# Designing an antibody Fv against a Kingella DUF4224 protein

Target, the DUF4224 domain-containing protein of Kingella negevensis: MQTDTFLNRAELHDLTGYKNPSKQREVLKQQGIPFYINARGYPIVCREQLISNKKQPAPKPPTWQPKIHA

Starting antibody Fv: VH: EVQLVESGGGLVQPGGSLRLSCAASGFTFSSYDMSWVRQAPGKGLEWVSLIRDSGSITYYADSVKGRFTISRDNSKNTLYLQMNSLRAEDTAVYYCARATDDDFDDVLAVWGQGTLVTVSS VL: DIQMTQSPSSLSASVGDRVTITCQASQDIWDELNWYQQKPGKAPKLLIYDATTLQTGVPSRFSGSGSGTDFTFTISSLQPEDIATYYCQQDDSWPWTFGQGTKVEIK

Co-folded model of the target and the binder:
């Protein structure tokens, strides 16, 4: 069951190898992965684009969903 | 309260193996990334490994890659570090640490008190 | 790997003094820098994360600043309980790396 349309910060860190948004954007560009940019400069990546091999325009970003703490 | 308790340290010969455990309590273990950090006697901190909350993604320092394996059992609230092919330079206090798991931070906010591993002939 | 270089390696200061420790990263890490305090015989304690954000429960005399490659940790008025070794650490890139530490003593 997938509840999030966009990758969270840990997933972006795992995908790109960096937490620095400038480095994240550079990696995403090099790999041809479409992304939006939020107000702090962080890339917003659609989870469906990683599952699909088709290239599509990046969707509009939603608000990130916070993780639930114990 | 939130607690991390390491165990399994001891004296081991070079080339030997040892498994460390970290028992977690006071929080939802399966929601947090976990890490090992070590400190050789009289020396600074060295990050060793991290495992994501699901257990499927792991990272290692170059100095331990291929020799150490981090794992977790979310049903037992326990983090593990399997240490193989141990060397004298692996002698250290090994700390278990909980990473903050919100979308913004992978910081080591909660630490155990450590378990000593001594690798010596 | 990103190398983290702290200065100084040790310092001695009087109670009430302003103490400053610097940390330099070998690559741009934006603000992904954390500061830890470790007292003798104890586990490290997180004080500051993301270069400037104080962890809950940490006294306001501790602060951090900087971005990119150059970071500063400050104790505005040194207290006797602040005797410890302080470490910076980057969490931008794998592997995560610590500075070598700065030992702070009261003279």
């Amino acid at each position: 069951m997938q509840t999030d349309t966009f990758l969270n910060r840990a997933e972006l860190h795992d995908l790109t190898g960096y937490k620095n948004p400038s480095k994240q954007r550079e990696v995403l560009k090099q790999q041809g992965i479409p992304f939006y940019i939020n107000a702090r400069g962080y890339p917003i990546v659609c989870r469906e684009q990683l599952i699909s091999n088709k290239k599509q325009p990046a969707p509009k970003p939603p608000t990130w969903q916070p993780k639930i703490h114990a | 309260e939130v607690q991390l308790v390491e165990s399994g340290g001891g004296l081991v010969q070079p080339g030997g193996s040892l498994r460390l455990s970290c028992a977690a309590s006071g929080f939802t273990f399966s929601s947090y990334d976990m890490s090992w950090v070590r400190q050789a006697p009289g020396k600074g901190l060295e990050w060793v490994s991290l495992i994501r909350d699901s257990g499927s993604i792991t990272y290692y320092a170059d100095s331990v890659k291929g020799r150490f394996t981090i794992s977790r059992d979310n049903s037992k609230n326990t983090l593990y570090l399997q240490m193989n092919s141990l060397r004298a330079e692996d002698t250290a206090v090994y700390y278990c640490a909980r990473a903050t798991d919100d979308d913004f931070d992978d910081v080591l906010a909660v630490w155990g008190q450590g378990t000593l591993v001594t690798v010596s002939s | 790997d990103i190398q983290m270089t702290q200065s100084p390696s040790s310092l001695s200061a009087s109670v009430g003094d302003r103490v400053t420790i610097t940390c330099q990263a070998s690559q741009d890490i934006w603000d992904e820098l954390n500061w830890y305090q470790q007292k003798p015989g104890k586990a490290p304690k997180l004080l500051i994360y993301d270069a400037t954000t104080l962890q809950t429960g940490v006294p306001s005399r501790f602060s951090g600043s900087g971005s990119g490659t150059d970071f500063t940790f400050t104790i505005s008025s040194l207290q006797p309980e602040d005797i410890a070794t302080y470490y910076c650490q980057q969490d931008d890139s794998w592997p995560w790396t610590f500075g070598q530490g700065t030992k702070v003593e009261i003279k």

The site on the target combines helical residues R9, A10, H13, D14, P21 and K23, strand residue Y42, and loop residues Q2, D4, N8 and G17 through N20. It offers charges of both signs as well as rings to pack against. Numbering is sequential along each chain, not by an antibody scheme.

Nothing here has been measured: all structures and effects on binding are model predictions. Each design is compared with the parent sequence, the best one so far. The first parent is the starting Fv, which cannot be placed reliably on the target.

## The CDR1 and CDR3 loops

The first design combines heavy-chain F27L in CDR-H1 with D101N in CDR-H3, and it scores level with the parent sequence. Neither has a dependable pose, so there are no contacts to interpret. The starting sequence stays.

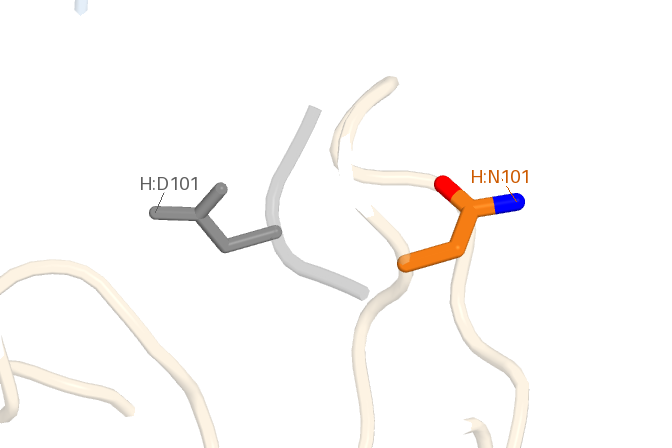
Heavy-chain D101N, with the old side chain gray and the new one orange; target residues, blue in close-ups, are too distant to appear here. Dashes in these pictures mark polar contacts in a single prediction; the text goes by what most predictions agree on, which may be fewer bonds.

Light-chain W30Y in CDR-L1 and W96Y in CDR-L3 are predicted to improve binding. A defined pose emerges, with light-chain Y30 against target N20 and P21, and light-chain Y96 against target H13. The smaller rings may fit these surfaces better than tryptophan, though their contributions cannot be separated. Both are carried forward.

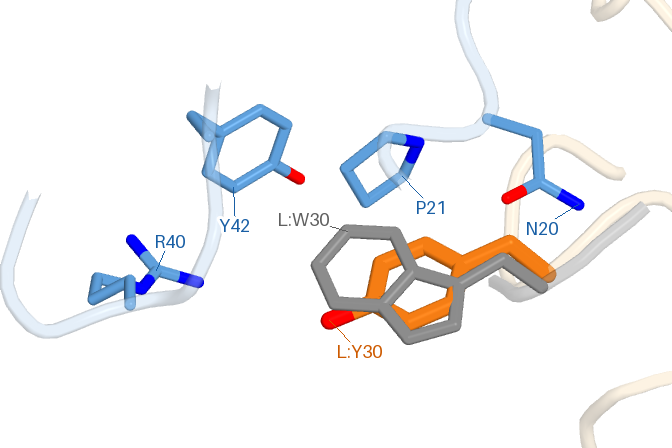
Light-chain W30Y beside target N20, P21, R40 and Y42.

For heavy-chain F104Y in CDR-H3 with light-chain S93A in CDR-L3, the predicted effect is positive. Heavy-chain Y104 rests on target R9 as phenylalanine does, and adds a hydrogen bond to it through its own backbone. Light-chain A93, like serine, lies against target Y18. The extra bond may help, as may a less polar neighbour for that ring. Both substitutions join the parent sequence.

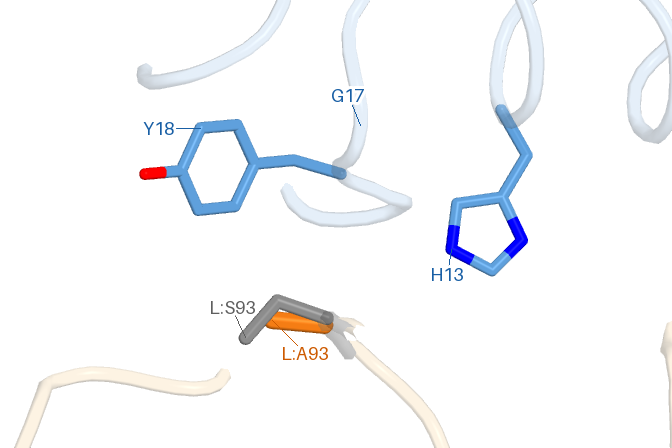
Light-chain S93A near target H13, G17 and Y18.

Heavy-chain Y104N with light-chain D92N in CDR-L3 scores below the parent sequence and is dropped. Heavy-chain N104 only grazes target R9 and K19. Light-chain D92 forms a salt bridge with target K23 and hydrogen bonds to target H13, K19 and N20; asparagine keeps only the backbone-to-backbone bond with K19. Light-chain D28 also loses its bond to target K23. New hydrogen bonds, from light-chain Y30 to target N20 and light-chain W94 to target G17, apparently fail to compensate.

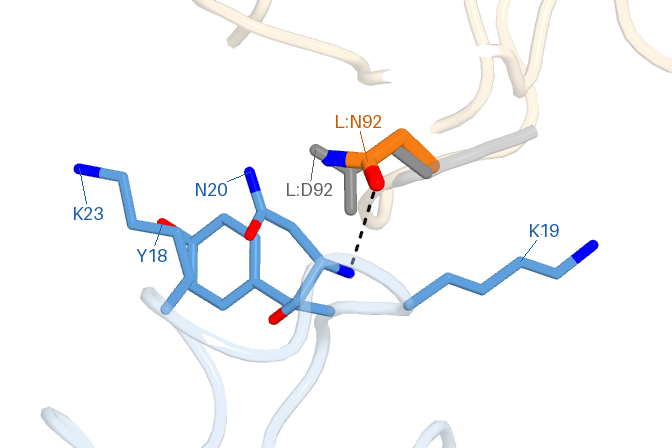
Light-chain D92N with target Y18, K19, N20 and K23.

## CDR-H2 and the helix around target D14

Heavy-chain R52V and Y59N, both in CDR-H2, are predicted to weaken binding greatly. In the parent sequence, heavy-chain R52 leans on target A10 and forms a salt bridge with target D14, to which heavy-chain Y59 hydrogen-bonds. The variant has no reliable pose, plausibly because the shorter side chains leave that carboxylate without partners.

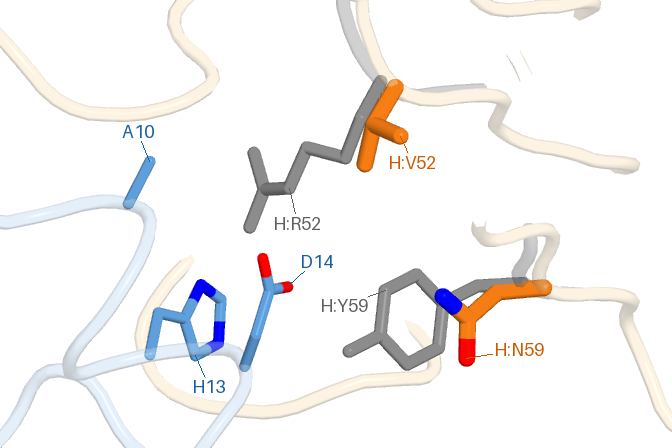
Heavy-chain R52V and Y59N overlaid on the parent pose, with target A10, H13 and D14.

A design with heavy-chain R52L and light-chain D28Q in CDR-L1 scores far below the parent sequence. Its placement is uncertain. Leucine cannot replace arginine's charge pairing with target D14. Light-chain D28 bonds to target N20 and K23 through its backbone, so any cost of glutamine there is harder to explain.

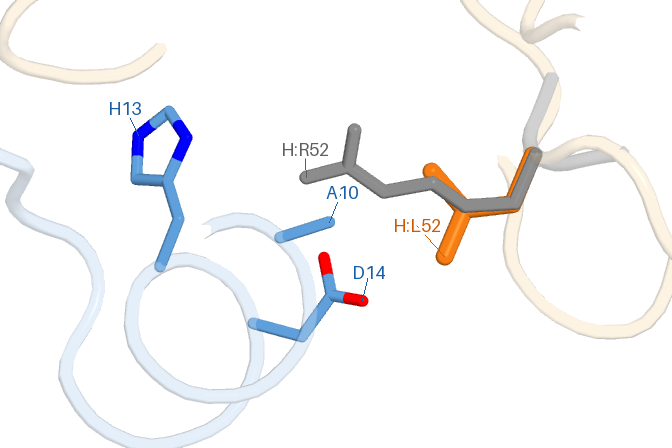
Heavy-chain R52L overlaid on the parent pose, near target A10, H13 and D14.

## CDR-H3, CDR-L3 and their neighbours

Heavy-chain D102R and D105S, both in CDR-H3, are predicted to strengthen binding. The contacts do not explain why: before and after, position 102 has no lasting partner and position 105 merely brushes target K19. Both substitutions are kept.

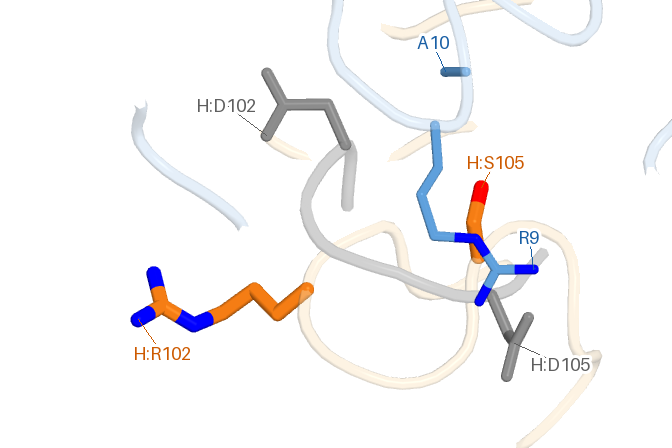
Heavy-chain D102R and D105S near target R9 and A10, with the parent overlaid on the new pose.

Pairing heavy-chain S105R with light-chain D92A has a strongly negative predicted effect. No dependable pose remains. Alanine removes the carboxylate that engages target K23 and the backbone of K19 and N20. Arginine, meanwhile, may bring unwelcome bulk and positive charge near target K19.

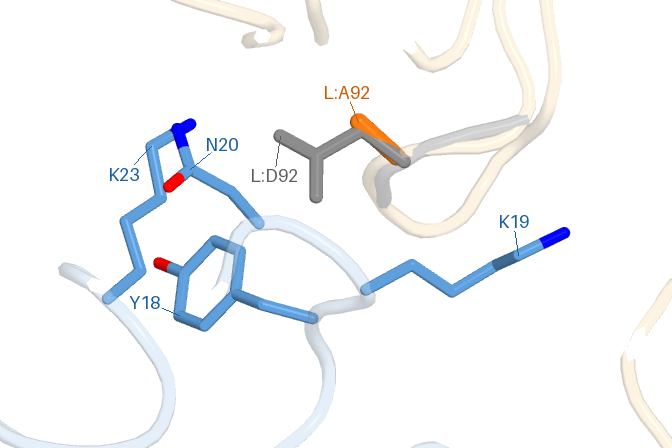
Light-chain D92A overlaid on the parent pose, with target Y18, K19, N20 and K23.

Heavy-chain Y59F and S105F are predicted to impair binding severely. The complex is no longer modelled with confidence. Phenylalanine at heavy-chain 59 keeps the ring but lacks the hydroxyl for bonding to target D14. At heavy-chain 105, it may crowd a spot where serine only skims target K19.

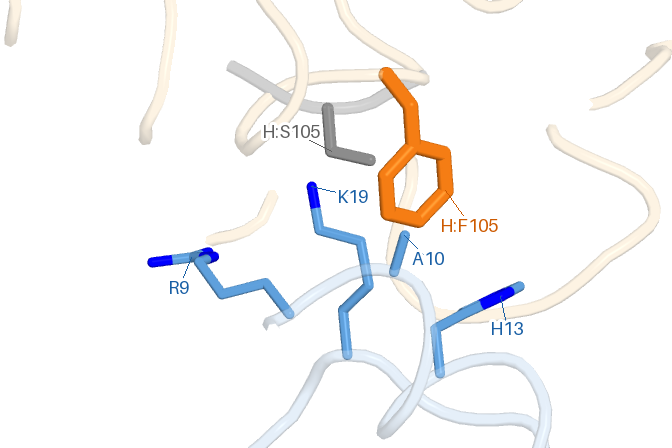
Heavy-chain S105F with target R9, A10, H13 and K19.

With heavy-chain Y59L and light-chain A93V, the design scores far below the parent sequence. Its pose is unresolved. Leucine offers target D14 neither ring nor hydroxyl, and branched valine may be too large where alanine meets target Y18.

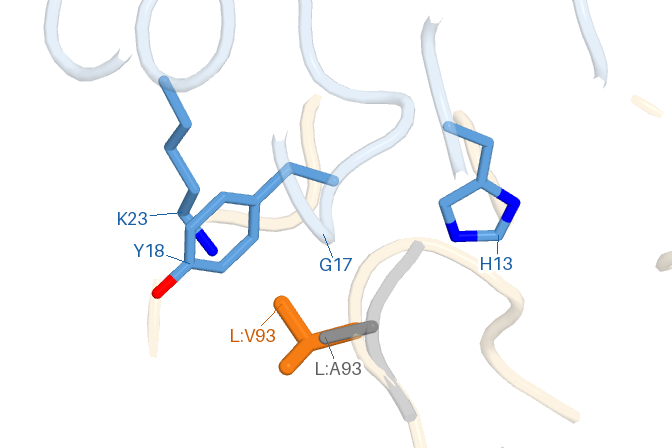
Light-chain A93V overlaid on the parent pose, near target H13, G17, Y18 and K23.

Heavy-chain Y59R with S105G is predicted to weaken binding. Arginine trades tyrosine's hydrogen bond and packing at target D14 for a salt bridge. Glycine loses the faint contact with target K19, and heavy-chain R52 comes away from target A10. Retaining a polar partner for target D14 may be why this loss is milder than in the other heavy-chain Y59 designs.

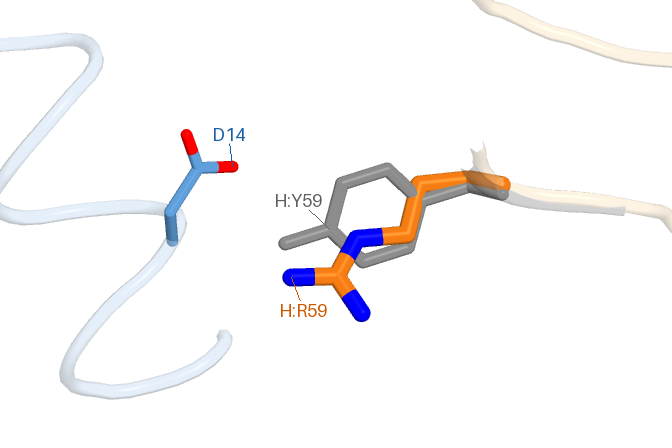
Heavy-chain Y59R beside target D14.

The predicted effect of light-chain A93S and W94I, both in CDR-L3, is sharply negative. Serine still meets target Y18, but isoleucine scarcely reaches target H13, against which tryptophan packs. H13 also loses its contacts with light-chain D92 and Y96. Gains elsewhere link heavy-chain R52 to target H13, light-chain D50 to target R9, and light-chain D91 to target K19. The outcome suggests that these polar contacts cannot replace aromatic packing, although the return to serine may also cost something.

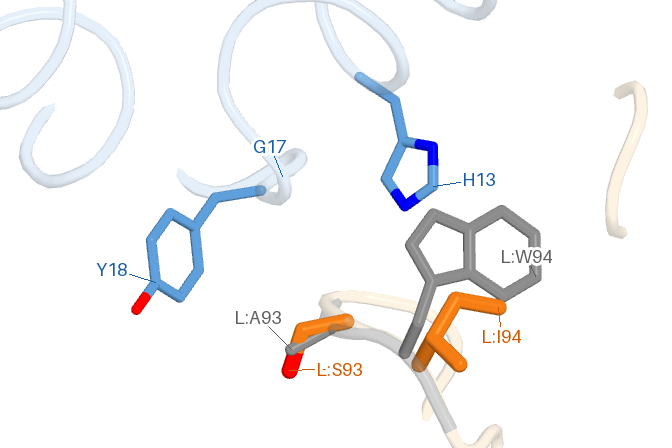
Light-chain A93S and W94I with target H13, G17 and Y18.

Heavy-chain Y104G and D106L in CDR-H3 are predicted to impair binding greatly. In the current parent, heavy-chain Y104 only grazes target R9, while heavy-chain D106 hydrogen-bonds to target H13. Glycine makes glancing contacts with target A10, H13 and K19, and leucine finds no stable partner. The lost bond and a more flexible loop could both contribute.

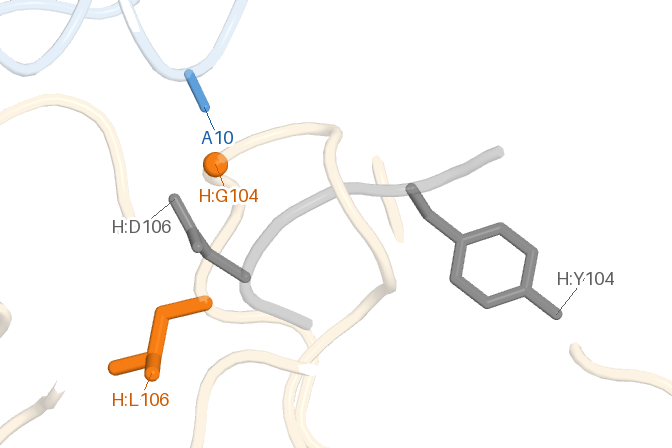
Heavy-chain Y104G and D106L near target A10, with the parent overlaid on the new pose.

## The CDR2 loops and the surface from target R9 to K23

Light-chain D50E in CDR-L2, together with light-chain D92E, scores far below the parent sequence. The variant cannot be placed reliably, although both charges are conserved. Light-chain D50 hardly contacts target R9, whereas light-chain D92 is closely bonded to target K19, N20 and K23. An extra methylene may push its carboxylate out of register.

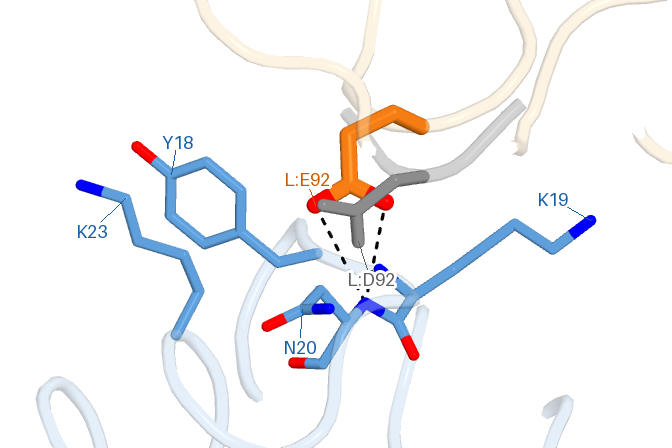
Light-chain D92E with target Y18, K19, N20 and K23.

Light-chain D50W with D92E is predicted to weaken binding drastically. Again there is no trustworthy pose. The shared glutamate is a reasonable suspect, but both designs also replace the aspartate near target R9, so neither isolates it.

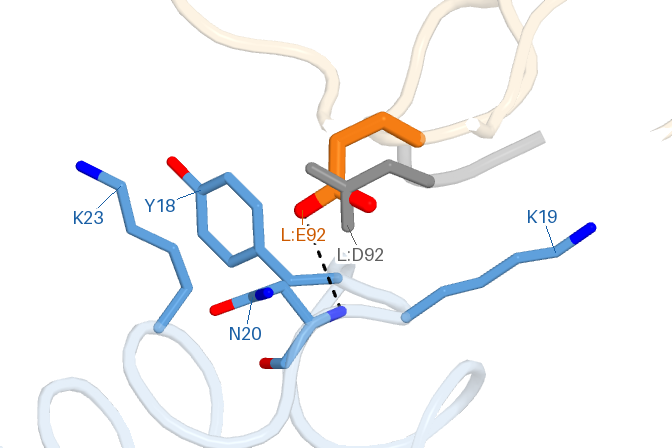
Light-chain D92E in this design, beside target Y18, K19, N20 and K23.

Heavy-chain D53S in CDR-H2 with D103P in CDR-H3 scores above the parent sequence. Position 53 makes no persistent contact either way, proline gives up a faint contact with target R9, and light-chain E32 loses its salt bridge to target K19. These changes do not account for the gain, though proline might steady the loop. Both substitutions are carried forward.

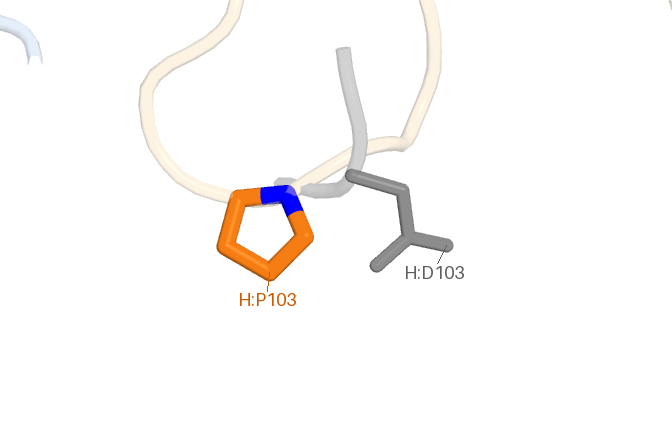
Heavy-chain D103P, with the parent overlaid on the new pose and no target residue near enough to draw.

For heavy-chain I57L in CDR-H2 and light-chain Y30R, the predicted effect is strongly negative. In the parent, heavy-chain I57 sits against target D14, and light-chain Y30 against target N20 and P21. The variant's pose is uncertain; altered branching or the exchange of a ring for a flexible cation may spoil that packing.

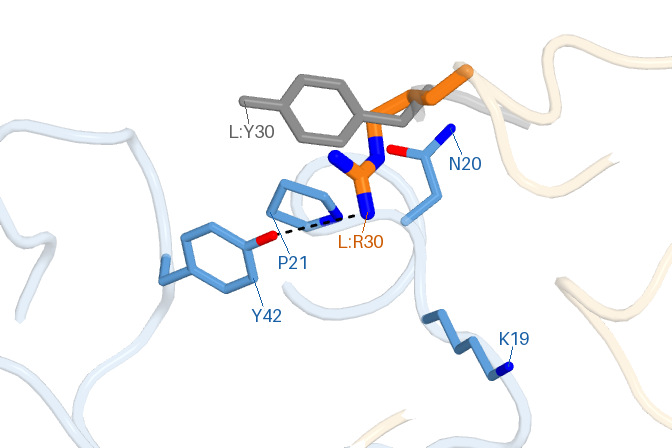
Light-chain Y30R near target K19, N20, P21 and Y42.

## The interface as a whole

The best design carries heavy-chain D53S, D102R, D103P, F104Y and D105S, with light-chain W30Y, S93A and W96Y. It scores far above the starting Fv and has a confidently modelled interface.

Final sequence: VH: EVQLVESGGGLVQPGGSLRLSCAASGFTFSSYDMSWVRQAPGKGLEWVSLIRSSGSITYYADSVKGRFTISRDNSKNTLYLQMNSLRAEDTAVYYCARATDRPYSDVLAVWGQGTLVTVSS VL: DIQMTQSPSSLSASVGDRVTITCQASQDIYDELNWYQQKPGKAPKLLIYDATTLQTGVPSRFSGSGSGTDFTFTISSLQPEDIATYYCQQDDAWPYTFGQGTKVEIK

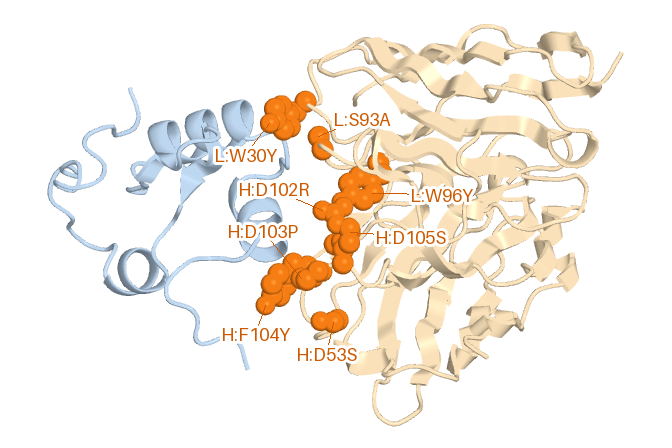
The final complex, with the target pale blue, the binder pale orange and side chains that differ from the start as orange spheres.

Because substitutions come in pairs, preferences at single positions remain inferences. Around target K19, N20 and K23, the predictions favor short acidic side chains, especially light-chain D92. In the final model, light-chain D91 and heavy-chain D106 form salt bridges with target K19, while light-chain Q27 and the backbone of light-chain D28 bond to target K23. At target D14, they favor a cation at heavy-chain R52 and a hydroxyl-bearing ring at heavy-chain Y59, with heavy-chain I57 packed alongside.

The favored packing is largely aromatic: light-chain W94 and Y96 on target H13, light-chain Y30 on target N20 and P21, and heavy-chain Y104, which ends up against target N8 and bonded to target Q2. Small residues suit light-chain 93 (alanine) and heavy-chain 105 (serine). The predictions argue against adding bulk at those two positions, removing the contacting rings, depriving target D14 of polar partners, or lengthening or neutralizing light-chain D92.